Q: A phenylalanine sits on a helix of this target, a response regulator transcription factor from Ferruginibacter, among hydrophobic and charged neighbours. What does a nanobody need to bind there?

Target: MAKILIVEDTEDILEMLDFIIQRHGHQSSVACCRAELLANLSIITPDLILMDVMLKNEDGRKLCKEVKETNPNIKVILLSASFEKLKTYRENKADDFIEKPFDINTLLAKINKHLS

Starting nanobody: QVQLQESGGGLVQPGGSLRLSCAASGSTSDNNITGWYRQTPGNQRELVATITDDGRIRYADSLKGRFTISRENAENTVYLQMNSLKPEDTAIYYCKYLDFGYTLLIKSYWGQGTQVTVSS

A model of the two together, with the target as the first chain:
Amino acid sequence: MAKILIVEDTEDILEMLDFIIQRHGHQSSVACCRAELLANLSIITPDLILMDVMLKNEDGRKLCKEVKETNPNIKVILLSASFEKLKTYRENKADDFIEKPFDINTLLAKINKHLS
Amino acid sequence: QVQLQESGGGLVQPGGSLRLSCAASGSTSDNNITGWYRQTPGNQRELVATITDDGRIRYADSLKGRFTISRENAENTVYLQMNSLKPEDTAIYYCKYLDFGYTLLIKSYWGQGTQVTVSS
Repeated sequence: MAKILIVEDTEDILEMLDFIIQRHGHQSSVACCRAELLANLSIITPDLILMDVMLKNEDGRKLCKEVKETNPNIKVILLSASFEKLKTYRENKADDFIEKPFDINTLLAKINKHLS
Repeated sequence: QVQLQESGGGLVQPGGSLRLSCAASGSTSDNNITGWYRQTPGNQRELVATITDDGRIRYADSLKGRFTISRENAENTVYLQMNSLKPEDTAIYYCKYLDFGYTLLIKSYWGQGTQVTVSS
């Protein structure tokens, strides 16, 4: 069991990810923007963040760097439909990436890979 | 394809109760979330409650305690029991069905909406 924070501004995707994560024995928290991300981090320390690159007013790659600067032990997986935005994930200090669309096994395998 | 049939709306006095139902038919998957949303003129639809196929429930914070969502698997039907109704609950209530199979390709379906009117 791990604490996973989902950062996604598309409601249907957020609900789907939240459902899958909780069905598979993890705790989840959600954030739709930078302000909610920071509010969550002020209350809890997640083990892993699923971070969408394309947020309405934000770039998830920049948020990943920001999170890692103050929380280097939190794992971050970037999500995007654009491999171009994902191929440099290490430069953004992310631990991994998932290209959209993906299936349940891919999502769970990536999460489990980064949880000890 | 999934089709949704809503029923149970109507006119009720303050303090009254209504039970909305949403029956899903067609090609449903094992991974789904059914929700009730409501909309007043000029506003976006707002969440009321959701229930997953395995029974996990969420409510909008402002409505917790007055509304109860439940499901009947034998008829593939989700219910919203609305108690202690207030004039501000007046809205069109929509059933939403999220279907995401193994490949996590989301398909969302909306019902036609059912009017709930609470007036003195």

A: Every structure and outcome here is computed, not measured. That phenylalanine is target F19, where all three of the binder's CDR loops meet. Mutations always refer to the binder, numbered sequentially rather than by an antibody scheme.

Q: How would R56Y+L104M fare against the starting design?

A: Likely far worse. In CDR2, R56 hydrogen-bonds to target Q22, while CDR3's L104 nestles among target M16, I20, F102 and I104. The variant has no reliable pose, so either change could be responsible.

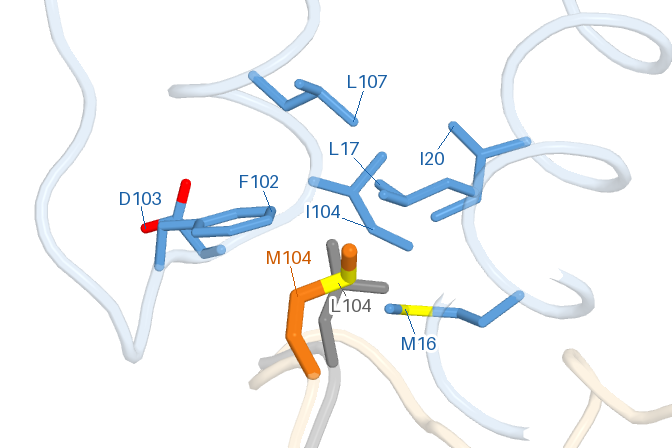
L104M near target M16, I20 and F102, with the old side chain gray, the new one orange and target residues blue. The close-ups each come from a single predicted structure, whose polar contacts are dashed; the text counts only contacts that most of the models share.

Q: Is I33Q+K96Y a gain, a loss or neutral?

A: A predicted loss. CDR1's I33 lies against target E15 and F19, and CDR3's K96 forms a salt bridge with target D12. The new contacts are uncertain, but tyrosine cannot supply that positive charge.

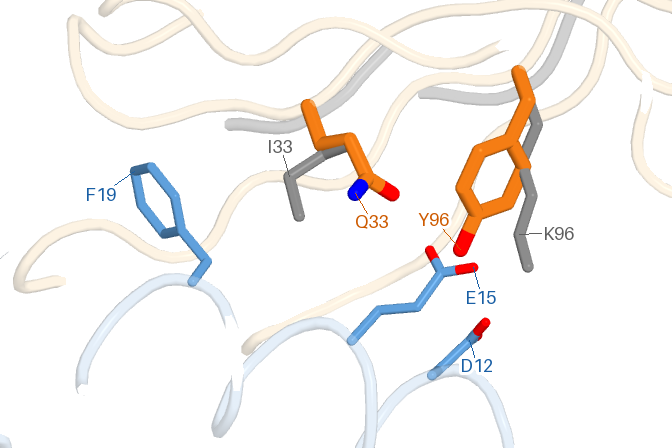
I33Q+K96Y laid onto the earlier pose, beside target D12, E15 and F19.

Q: Is D54N+F100L bad news for binding?

A: Yes, predicted binding suffers badly. CDR2's D54 pairs with target R23, and CDR3's F100 covers target M16, F19 and I20. Losing both a charge and a broad ring may explain why no convincing pose emerges.

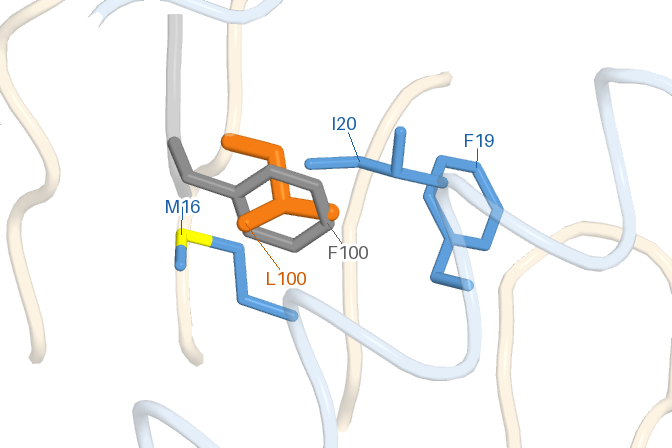
F100L beside target M16, F19 and I20.

Q: How would N31G+S108K compare?

A: Likely on par, so it isn't kept. Glycine in CDR1 gives up packing on target F19 and a hydrogen bond to target R23. New salt bridges, from CDR3's K108 to target D12 and binder R58 to target D18, may compensate.

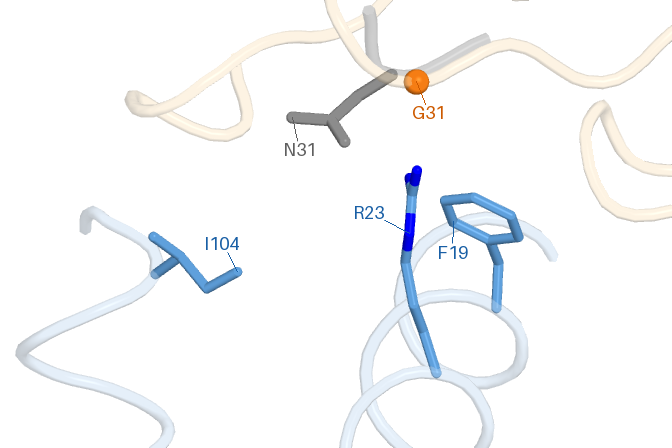
N31G near target F19 and R23.

Q: Gain, loss or neutral for N31D+L104F?

A: A large predicted loss. N31's hydrogen bond and L104's hydrophobic seat are both at stake, and the variant cannot be placed reliably. Phenylalanine may be too bulky, though this step doesn't isolate it.

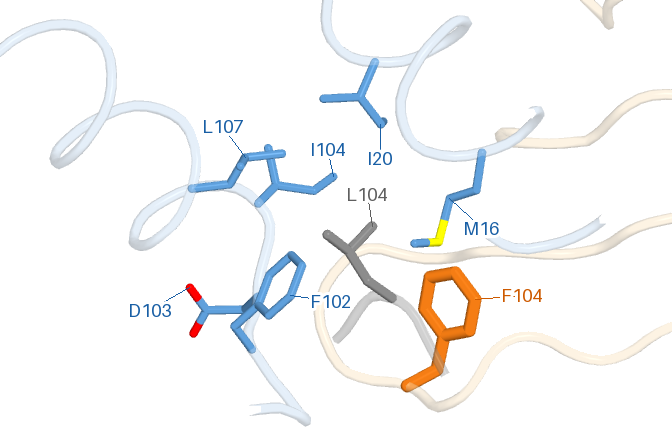
L104F laid onto the earlier pose, among target M16, I20 and F102.

Q: Does N32F+T52V hurt?

A: Yes, modelled binding falls. CDR1's N32 only grazes target F19, while CDR2's T52 rests against it. Both become more hydrophobic, but without a dependable pose the contacts offer no explanation.

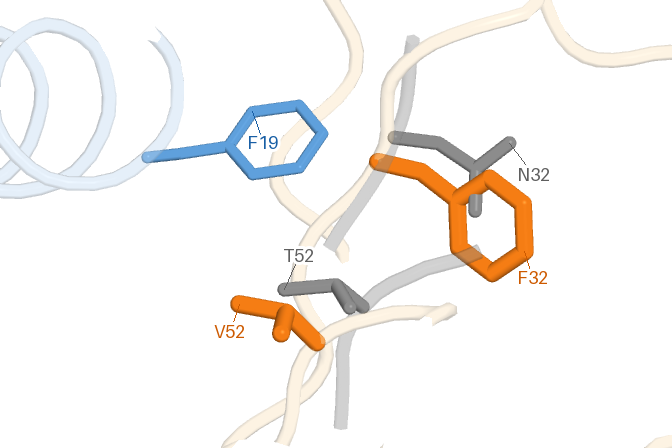
N32F+T52V around target F19.

Q: Were the binder to carry T103Y+I106P, how would it fare?

A: Likely better, making it the running best. In CDR3, Y103 packs against target D103, which threonine hardly reached. P106 keeps isoleucine's contacts with target D12, I13 and M16 and may stiffen the loop. Either mutation could supply the benefit.

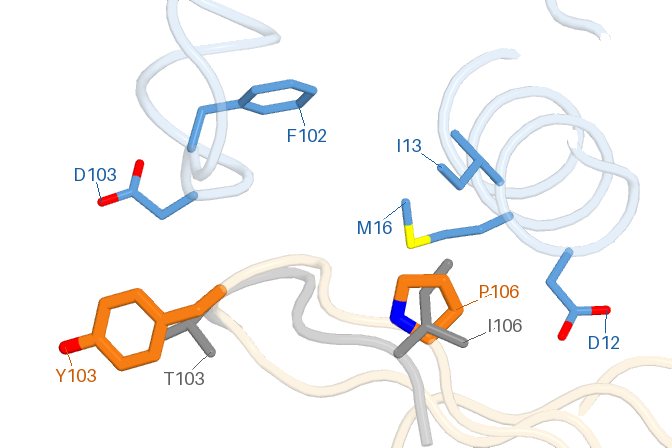
T103Y+I106P beside target D12, I13, M16 and D103.

Q: How would you label T52N+Y102F?

A: Neutral in the prediction, and not retained. N52 still meets target F19. At CDR3 position 102, phenylalanine loses tyrosine's hydrogen bond to target N105 but keeps the backbone bond to target I104, suggesting the hydroxyl is dispensable.

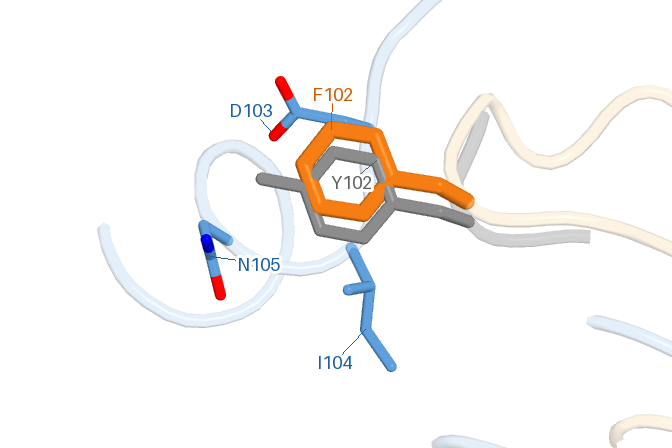
Y102F beside target D103, I104 and N105.

Q: Is K96H+F100I+Y102T bad news?

A: Yes, expected binding drops steeply. K96 bridges to target D12 and E15 in the running best, and histidine is mostly uncharged. Two aromatic rings also leave the interface. With no trustworthy pose, the blame can't be divided.

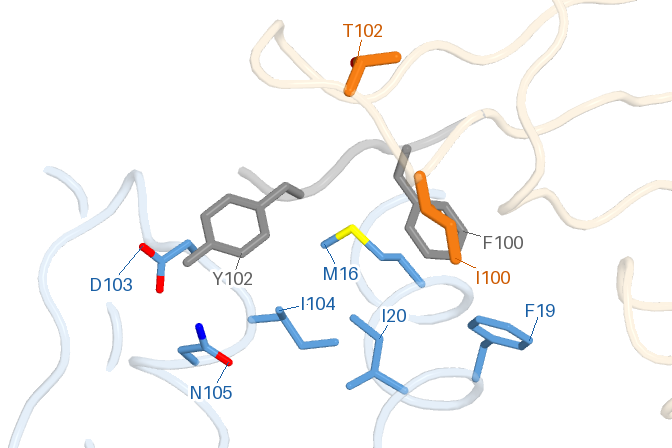
F100I+Y102T laid onto the earlier pose, near target M16, F19 and I104.

Q: How would I33K+L104V do against the running best?

A: Likely far worse. Lysine puts a charge where I33 touches target F19, and valine shortens a side chain that now reaches target L107. Either might spoil the packing, but the variant's placement is unresolved.

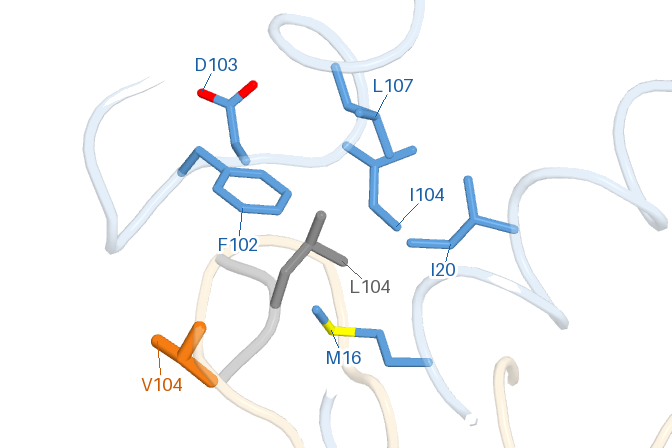
L104V among target M16, I20 and L107.

Q: Is Y102E+P106T a gain, a loss or neutral?

A: A computed loss. Glutamate only brushes the stretch around target D103, giving up tyrosine's packing and hydrogen bonds. T106 keeps target D12 and M16 but loses target I13, so CDR3 appears to loosen in two places.

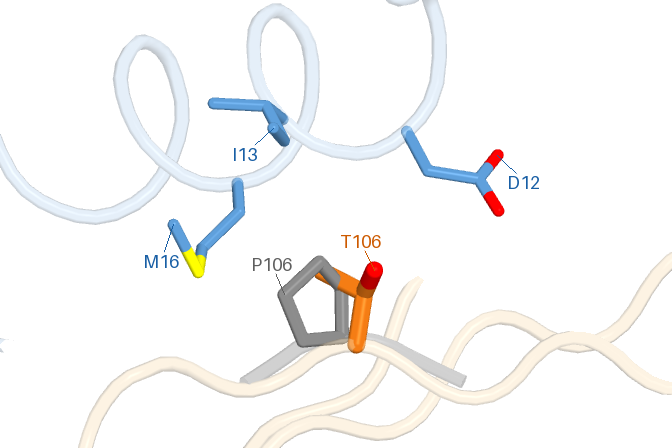
P106T beside target D12, I13 and M16.

Q: Does binding suffer with D53R+Y102W+P106W?

A: Yes, severely, by prediction. CDR2's D53 pairs with target R23, which arginine would probably repel, and the tryptophans may crowd CDR3. No credible pose is available to confirm either idea.

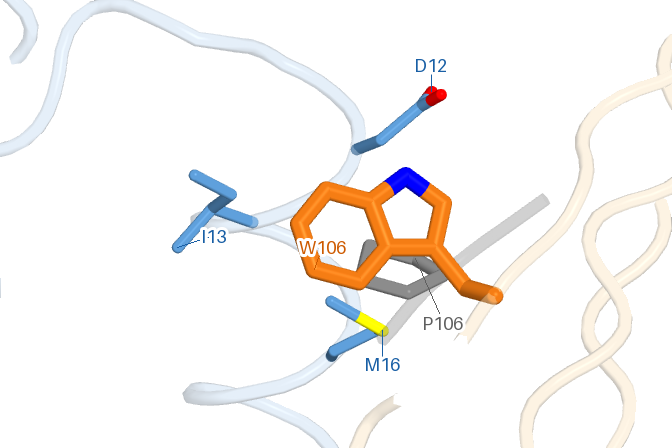
P106W beside target D12, I13 and M16.

Q: How would the binder fare with T52N+D53T?

A: Likely better, and both carry forward. N52 maintains packing on target F19, while T53 surrenders the salt bridge to target R23. Elsewhere, binder R56 gains a bridge to target D18 and packing on target Q22, and framework Y37 settles against target E11. Those indirect gains may outweigh the lost pair.

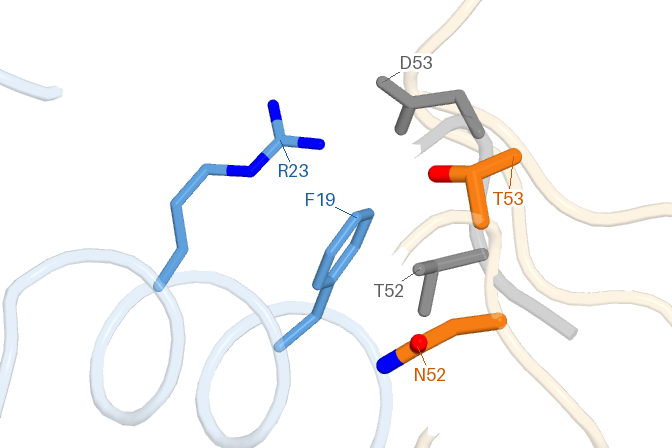
T52N+D53T near target F19 and R23.

Q: Which label fits D54S+K96E?

A: Loss, and a large one in the model. D54 pairs with target R23, and K96 with target E11 and D12. The new pose is uncertain, but removing one charge and reversing the other plausibly breaks both anchors.

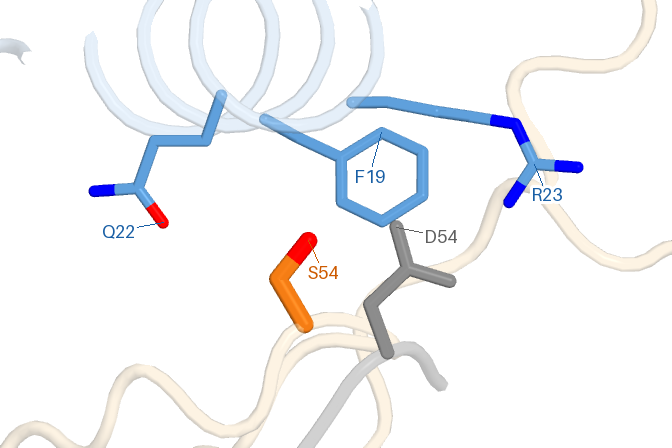
D54S near target F19, Q22 and R23.

Q: Is R56M+P106N harmful?

A: Yes, predicted binding falls sharply. Methionine still touches target Q22 but cannot bridge to target D18. N106 trades proline's packing for a hydrogen bond to target D12, and binder L104 loses target L107. That hydrogen bond seems poor compensation.

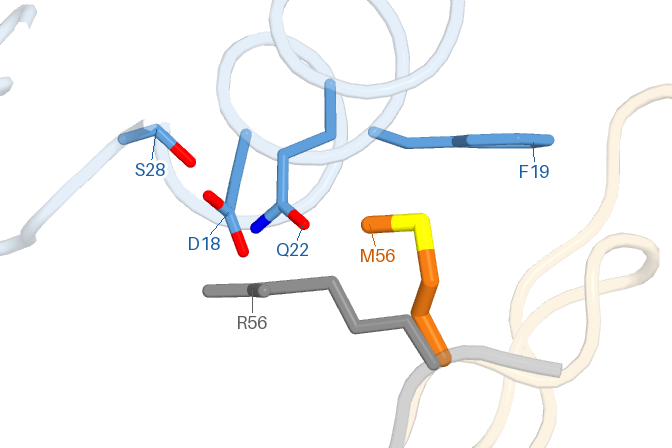
R56M near target D18, F19 and Q22.

Q: Where would T50R+L104V stand?

A: Likely below the running best. CDR2's R50 gains salt bridges to target E15 and D18 where threonine made little contact, but binder D54 and R58 lose theirs. V104 adds a backbone bond to target F102 yet falls short of target L107. The gains apparently don't cover the losses.

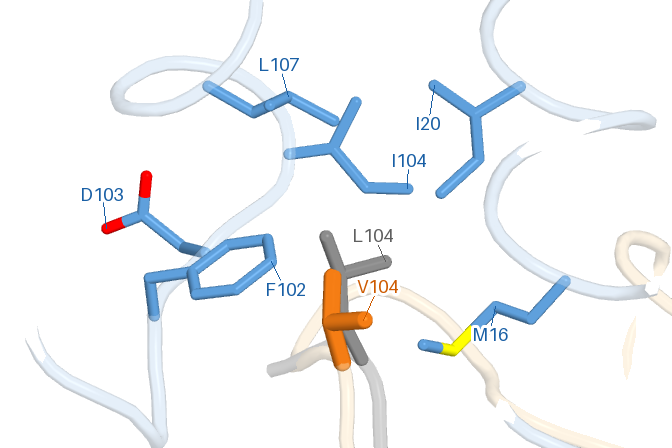
L104V among target M16, F102 and L107.

Q: Gain, loss or neutral for N31L+I57T+Y102V?

A: A predicted gain, giving a new running best. L31 swaps a hydrogen bond for packing on target F19 and R23, which plausibly suits leucine. CDR2 position 57 has no steady contact before or after. V102 keeps only the backbone bond to target I104. No mutation can be credited alone.

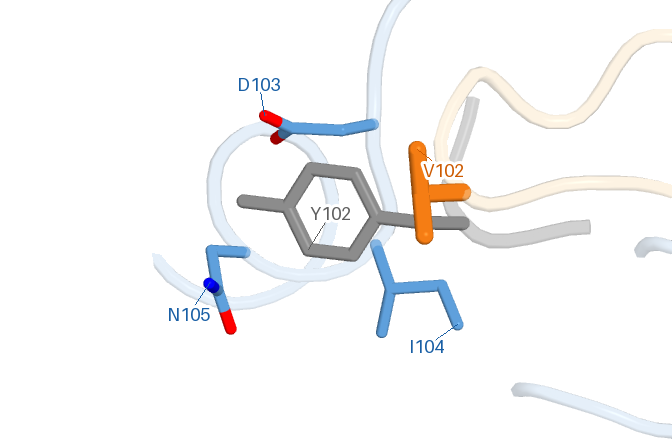
Y102V beside target D103, I104 and N105.

Q: Is N52I+P106F bad news?

A: Yes, modelled binding suffers greatly. N52 lies against target F19, and P106 against target D12, I13 and M16. Phenylalanine may overfill proline's space, though no firm pose separates its effect from isoleucine's.

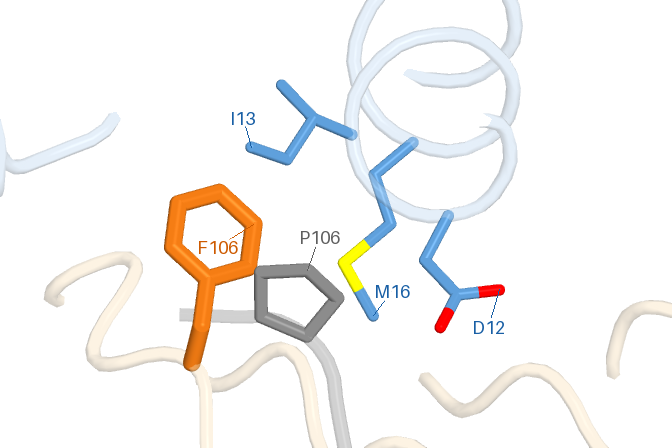
P106F beside target D12, I13 and M16.

Q: Which design comes out best?

A: The one carrying N31L+T52N+D53T+I57T+Y102V+T103Y+I106P, predicted to bind far better than the start, with a confidently modelled interface.

Its sequence: QVQLQESGGGLVQPGGSLRLSCAASGSTSDLNITGWYRQTPGNQRELVATINTDGRTRYADSLKGRFTISRENAENTVYLQMNSLKPEDTAIYYCKYLDFGVYLLPKSYWGQGTQVTVSS

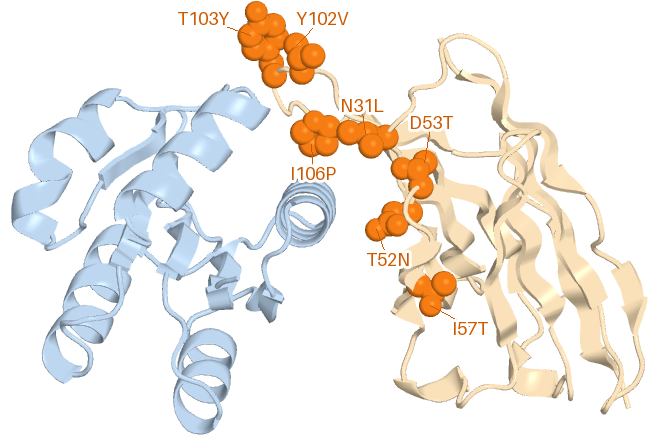
The final complex, target pale blue and binder pale orange, with side chains that differ from the start as orange spheres.

Q: So what does this target want from a binder?

A: The predictions favor a hydrophobic centre: binder F100 over target M16, F19 and I20, L104 reaching target L107, and compact P106 against target I13. Binder L31, I33 and N52 surround target F19. At binder position 102, the backbone bond to target I104 seems to matter more than a ring.

Around that centre they favor complementary charges: binder K96 with target D12, D54 with target R23, R56 with target D18, and R58 with target E15.

The cautions are inferences, since mutations come in groups. Avoid removing the charges at binder positions 54, 56 and 96, shrinking F100, reshaping L104, making I33 polar, or putting bulky or polar residues at 106.